A helical minibinder against a PIN domain protein from Acidobacteriota

The surface covered by this binder, on a PIN domain-containing protein from Acidobacteriota, consisted of two helical stretches and the strands and loops beside them. A 64-residue minibinder lay across it with two helices. All structures and binding effects described here were computed, and none is an experimental finding.

Target sequence: MRTLAFWDTSALVPLCVRQGATPRAIALHKIHDAAVWWAAPVEIASALARLVRMKQLDSSDWSKARKLAKRLADSWSVIQPSNALRAKATQLVERYDLRAADSFQLAAALEWCEDAPQGRVFLTTDRKLREAALLSGFDAKPL

Starting binder sequence: SALSARSAAAYVRILEEILDKMEELKKKAKTKEELRKIKDELRKEKHRRFEELEEEEERRRRRR

Here is the predicted structure of the unmutated complex.
Amino acid sequence: MRTLAFWDTSALVPLCVRQGATPRAIALHKIHDAAVWWAAPVEIASALARLVRMKQLDSSDWSKARKLAKRLADSWSVIQPSNALRAKATQLVERYDLRAADSFQLAAALEWCEDAPQGRVFLTTDRKLREAALLSGFDAKPL
Amino acid sequence: SALSARSAAAYVRILEEILDKMEELKKKAKTKEELRKIKDELRKEKHRRFEELEEEEERRRRRR
Repeated sequence: MRTLAFWDTSALVPLCVRQGATPRAIALHKIHDAAVWWAAPVEIASALARLVRMKQLDSSDWSKARKLAKRLADSWSVIQPSNALRAKATQLVERYDLRAADSFQLAAALEWCEDAPQGRVFLTTDRKLREAALLSGFDAKPL
Repeated sequence: SALSARSAAAYVRILEEILDKMEELKKKAKTKEELRKIKDELRKEKHRRFEELEEEEERRRRRR
């Protein structure tokens, strides 16, 4: 079974930089192509910059990670912003007590599946977002 | 959890080859529908190649 899954930004970063989640992310990427929120490239850039500031990524590996992220993005199905998506994110913030960025991830996933999440895979390393995805009806696999 | 060096290298090689094809074929797409078809075809190729790799690795584990 080879299907699209929705990939939260935290699940994409391990594909670009070796982290504890990288072996699991690679295994999932072998069988799941990525549907992603429109802002994911900015969120990846932010995560990489933070790793550099924390001295967990040197400039050479930063350059490689940025290039790989840009190349990977060519393969993604990107969910575009809309007023309906923003309204959904607002409801999710309130319903699940999510950060704004996480509510946009879940709203994008719901738009991607046309509000029919049963059997659709949602990937994140964030426990609170994963719980919200499970409650929304996604197959939110651990990562 | 450690990924074997062979498995990691194979993942990177196959992924980069698929991404190279994506970059080339996207230049030819004139419509969103053409782009979607290119992505679908390359996704099928990616899955096929990884399935073949997993089968090969399983055979190696069993025989030696």

The binder's first helix ran from target I26, H29 and K30 to target R71, L72, D74 and S75. Its second helix met target H29 to D33 and S75 to S77. Every substitution was made in the binder, and each mutant was compared with the baseline, the best design up to that point.

The Y11F/K26A/H47R mutant was predicted to be greatly impaired in binding. Binder Y11 had rested against target I26 and K30 and hydrogen-bonded to H29, a bond for which phenylalanine lacks the hydroxyl. Binder K26 had formed a salt bridge with target D74, and binder H47 had met target I31 and D33. The mutant could not be placed reliably, and no single substitution could be blamed.

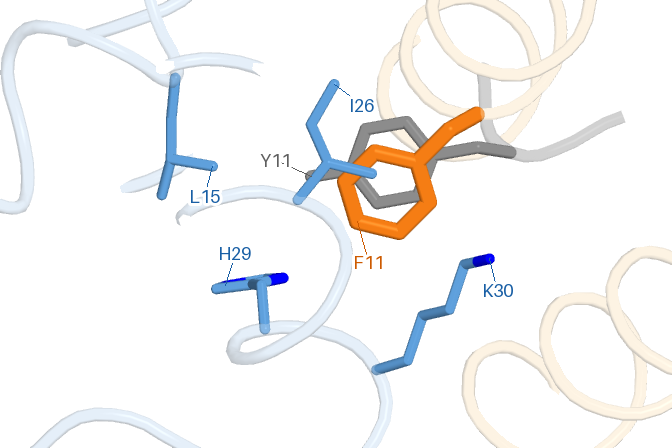
Y11F near target I26, H29 and K30, with the old side chain in gray, the new one in orange and target residues in blue. Only one of the repeated predictions is pictured each time, with dashes for its possible hydrogen bonds; the text counts only contacts that most of the models share.

Introduced into the binder, E54N gave an improved predicted affinity. The glutamate on the second helix had formed a salt bridge with target K30, whereas the asparagine made no persistent contact. The contacts do not explain the gain, although exposed salt bridges often contribute little, since water solvates both charges well. This mutant became the baseline.

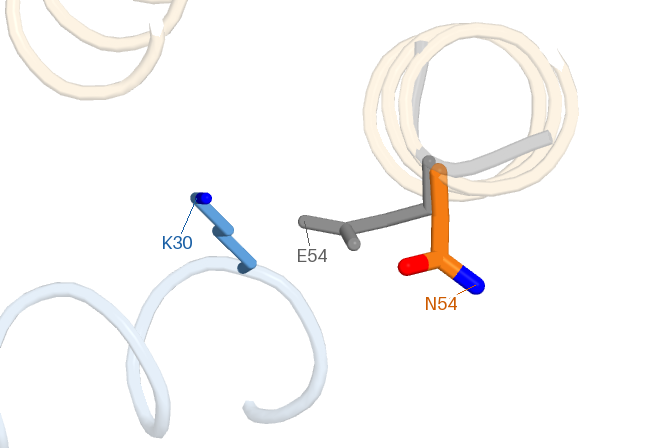
E54N beside target K30.

Binding to the target under L19F/K39D/F50L was predicted to be much weaker. Binder L19 had nestled against target R71 and L72, binder K39 had hydrogen-bonded to the backbone of target W76, and binder F50 had covered target K30. Aspartate is too short, and of the opposite charge, to stand in for that lysine, but with no dependable model of the complex the three effects could not be separated.

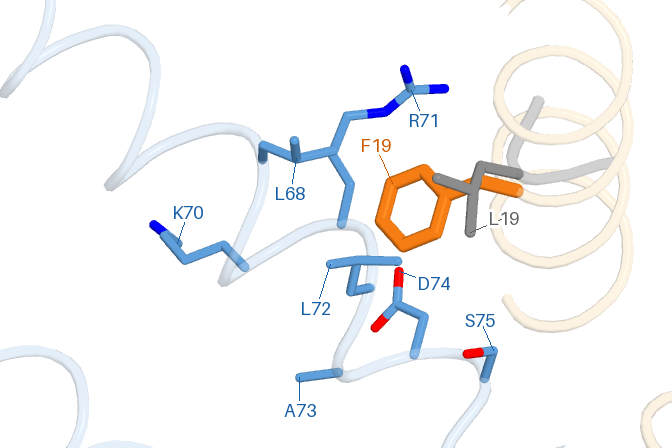
L19F laid onto the baseline pose, near target L68, R71, L72 and S75.

In binding terms, the E16K mutant was predicted to be severely impaired. Binder E16, on the first helix, had only grazed target R71, yet its replacement left the binder without a well-defined position. Lysine probably turned a loose attraction to the arginine into repulsion.

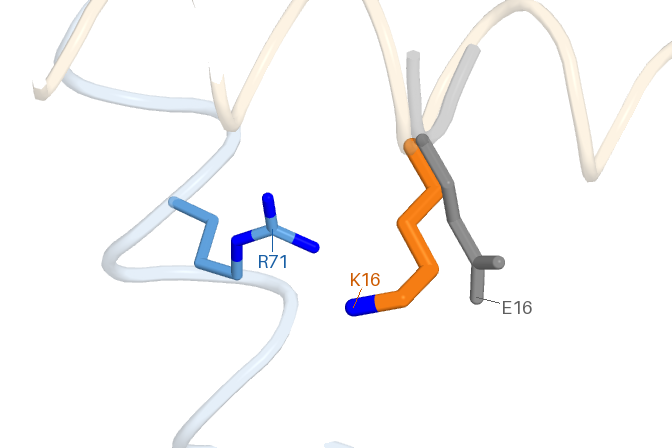
E16K laid onto the baseline pose, near target R71.

Once in the binder, L15M/E16D/F50Q gave a far lower computed affinity. Binder L15 had leaned on target L72, and methionine offered a more flexible substitute. E16D shortened the acid near target R71, while F50Q put a polar amide where a ring had met target K30. No trustworthy complex emerged to show which change mattered.

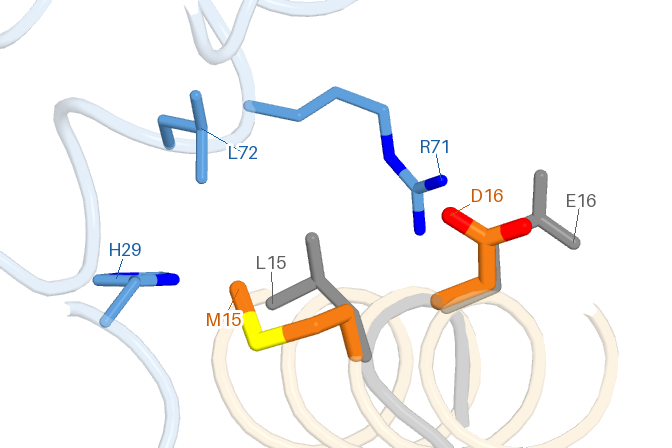
L15M and E16D laid onto the baseline pose, near target H29, R71 and L72.

With M22L/K39Y/R43W, modelled binding fell sharply. Binder M22 had lain over target D74 and S75, and binder K39 had reached the backbone of target W76. Binder R43 had touched target M1 and D33 and hydrogen-bonded to S77 and the S75 backbone. Two bulky rings may have been hard to fit among these polar groups, though the mutant's placement was too uncertain to tell.

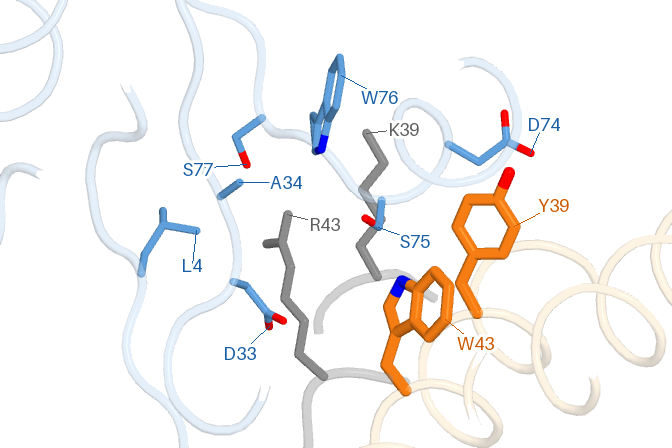
R43W and K39Y near target D33, S75, W76 and S77.

The S7K/L19F/K46Y mutant was predicted to bind far more weakly. Binder S7 had hydrogen-bonded to target K30, so a lysine there brought like charges close. Binder K46 had bonded to the backbone of target H29 and paired with D33, and tyrosine could not preserve that salt bridge. L19F again enlarged the side chain facing target R71 and L72. Any of these could have contributed, and no reliable binding mode was found.

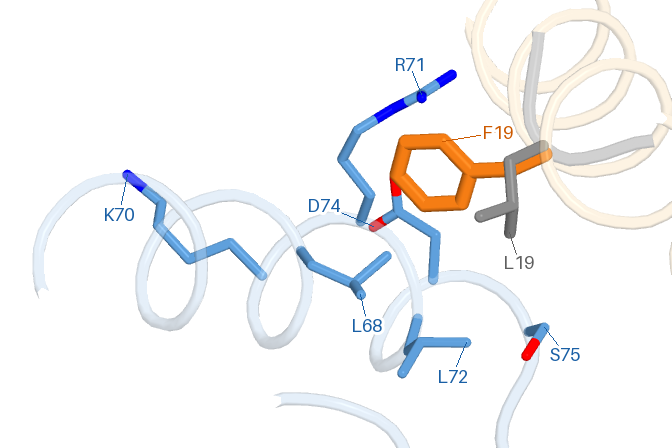
L19F laid onto the baseline pose, beside target L68, R71 and L72.

Introducing S4E/A8I/K26F raised the predicted affinity. Binder I8 reached target I26, which the alanine had not, plausibly burying more nonpolar surface. Binder F26 gave up the salt bridge to target D74 but still lay against that residue, and position 4 had no lasting contact before or after. Elsewhere, binder K39 gained contact with target S75, and binder L19 lost target L72. The three substitutions entered the baseline together.

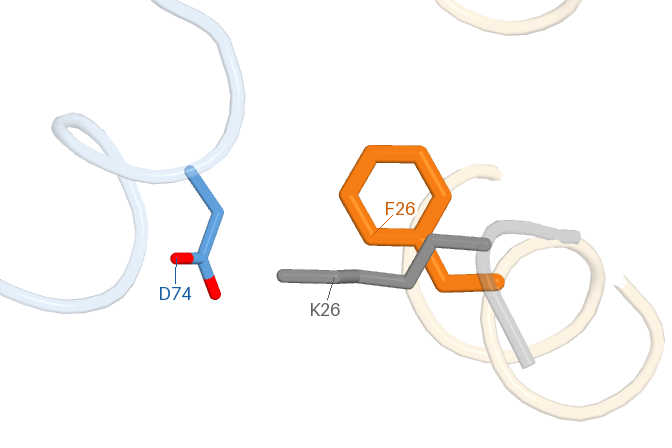
K26F beside target D74.

Binding under M22F/E23D/F50I was computed to be greatly impaired. Binder F22 lost the methionine's contacts with target D74 and S75. Binder D23, like the glutamate, paired with target R71 while sitting near the like charge of D74, and binder I50 still met target K30. The first helix even gained contacts with target P23 and H29, so the contacts gave no clear account of so large a loss.

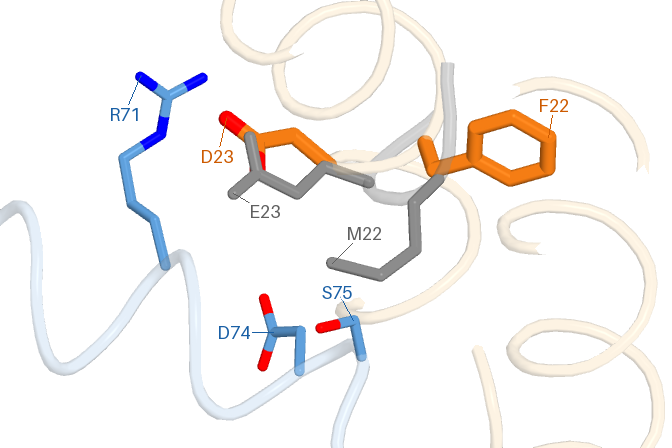
E23D and M22F near target R71, D74 and S75.

The Y11R/F26L/D40V mutant was much poorer in predicted binding. Arginine replaced the binder ring that had fitted against target I26, H29 and K30, bringing a positive charge near that lysine. Leucine reduced the side chain over target D74, while binder D40 had had no regular partner. The complex was poorly defined; both mutants lacking Y11 had fared badly, which suggests, without proving, a need for tyrosine.

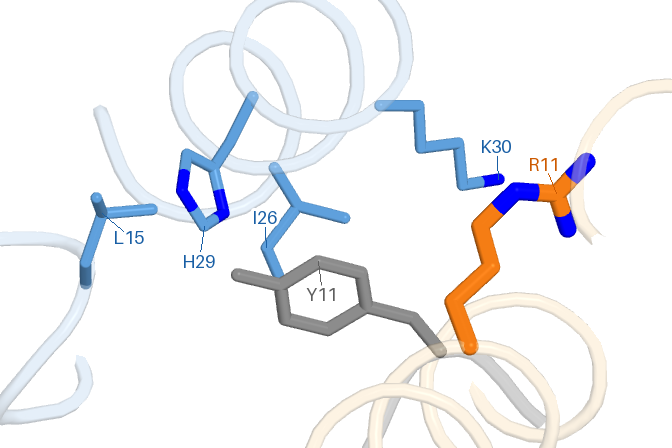
Y11R laid onto the baseline pose, near target I26, H29 and K30.

Placed in the binder, D40Q left the predicted affinity about the same. Neither the aspartate nor the glutamine on the second helix engaged the target consistently, so the charge there appeared dispensable. The baseline was retained.

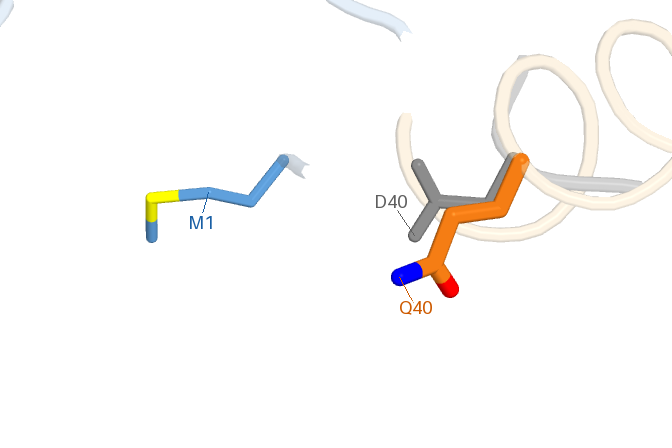
D40Q near target M1.

Binding to the target under L15N/L19Y/R43Y/F50Q was expected to be far weaker. Binder L15 had touched target L72 and binder F50 had touched target K30, and both became polar amides. Tyrosines replaced binder L19, against target R71, and binder R43, among target D33, S75 and S77. Lost nonpolar surface and added bulk were both plausible causes, but the mutant could not be positioned with any certainty.

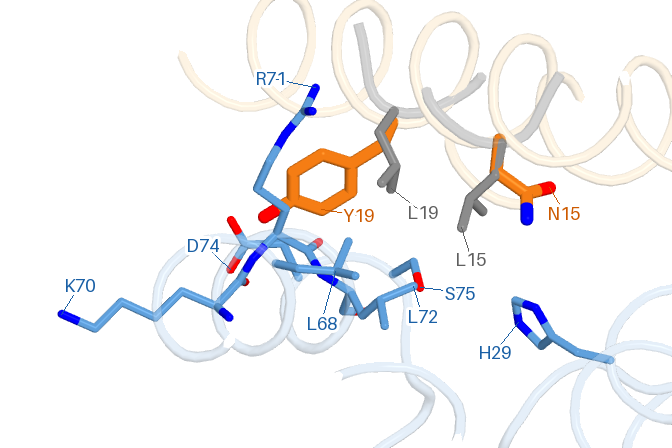
L19Y and L15N laid onto the baseline pose, near target H29, R71 and L72.

On its own, L19F was predicted to impair binding severely. The ring touched target L72 as well as R71, but the binder shifted. Binder L15 lost target L72, and binder M22 lost target D74 and S75; new contacts from the second helix to target R2 and K30 did not compensate. The site apparently had too little room for a ring, which would also fit the earlier mutants carrying phenylalanine or tyrosine here.

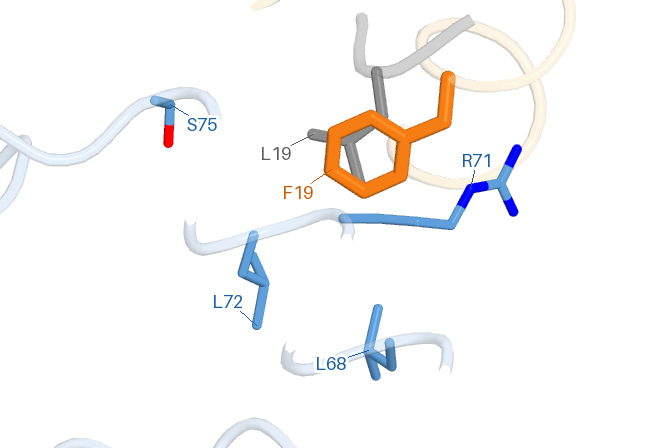
L19F among target L68, R71, L72 and S75.

Introduced together, E23D/D40Q/R43Y/F50V roughly conserved the predicted affinity. Binder Y43 kept the arginine's contact with target D33 and its hydrogen bonds to S77 and the S75 backbone, and also reached M1, which binder Q40 just brushed. Binder D23 still paired with target R71, and binder V50 still met target K30, while binder L15 moved from target L72 to H29. Neither arginine at 43 nor a ring at 50 was therefore essential in this combination. The baseline stood.

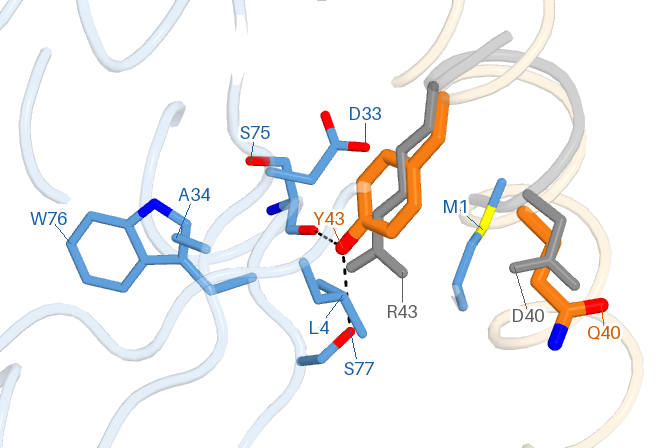
R43Y and D40Q near target M1, D33, S75 and S77.

Under A5E/M22F/E23D/L35K, predicted binding improved. Binder E5 formed a salt bridge with target R18, where the alanine had had no partner, and binder I8 also reached R18. Binder D23 kept target R71, binder F22 again lost target D74 and S75, and position 35 remained out of contact. Binder L42 gained target S75, and binder K46 bonded to the backbone of target H32. Because M22F/E23D had also appeared in a much poorer mutant, the accompanying substitutions evidently mattered, with the new salt bridge a plausible contributor. All four were carried forward.

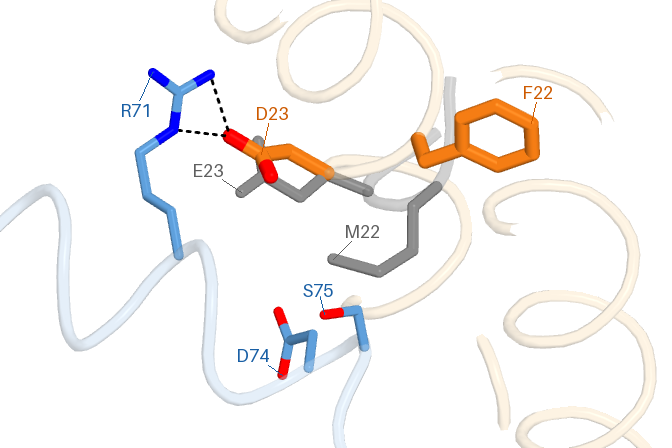
E23D and M22F beside target R71, D74 and S75.

The L42Y/F50A/R60E mutant was predicted to bind better. Binder Y42 took over the leucine's contact with target S75, presenting a broader face, and binder A50 still touched target K30 despite its small size. Position 60 stayed away from the interface. Binder I8 moved from target I26 to T22 and P23, and binder L15 from target L72 to H29. The gain may reflect this reseating of the first helix, but cannot be assigned to one substitution. All three were kept.

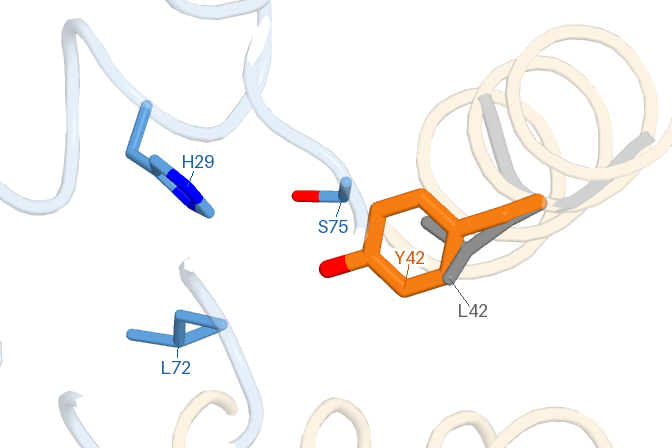
L42Y near target H29, L72 and S75.

That mutant was the best design overall, with a confidently modelled interface and predicted binding far better than at the start.

Final binder sequence: SALEERSIAAYVRILEEILDKFDELFKKAKTKEEKRKIKDEYRKEKHRRAEELNEEEERERRRR

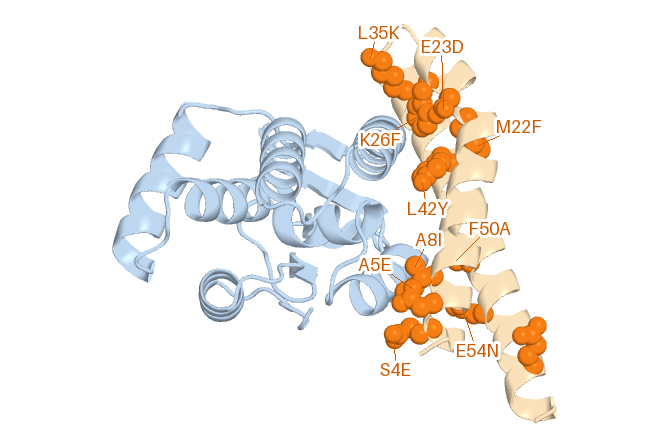
The final complex, with the target in pale blue, the binder in pale orange and side chains that differ from the start as orange spheres.

On the binder's first helix, the predictions favor an acid at 5 for target R18, isoleucine at 8 over target T22 and P23, and tyrosine at 11 against target I26, H29 and K30. They favor leucines at 15 and 19, facing target H29 and target R71 and L72 respectively, with acids at 16, 20 and 23 around target R71. Phenylalanine at 26 suited target D74 and S75.

On the second helix, the favored design kept hydrogen-bonding side chains at K39, R43, K46 and H47 for the target's exposed backbone, D33 and S77, although tyrosine could serve at 43. Tyrosine at 42 covered target S75, while alanine at 50 sufficed beside target K30 and asparagine at 54 ultimately hydrogen-bonded to it. Most of these preferences rest on combined substitutions or on residues that were simply retained. The clearest things to avoid, each predicted to be costly in isolation, are a positive charge at binder position 16 and an aromatic ring at 19, both facing target R71.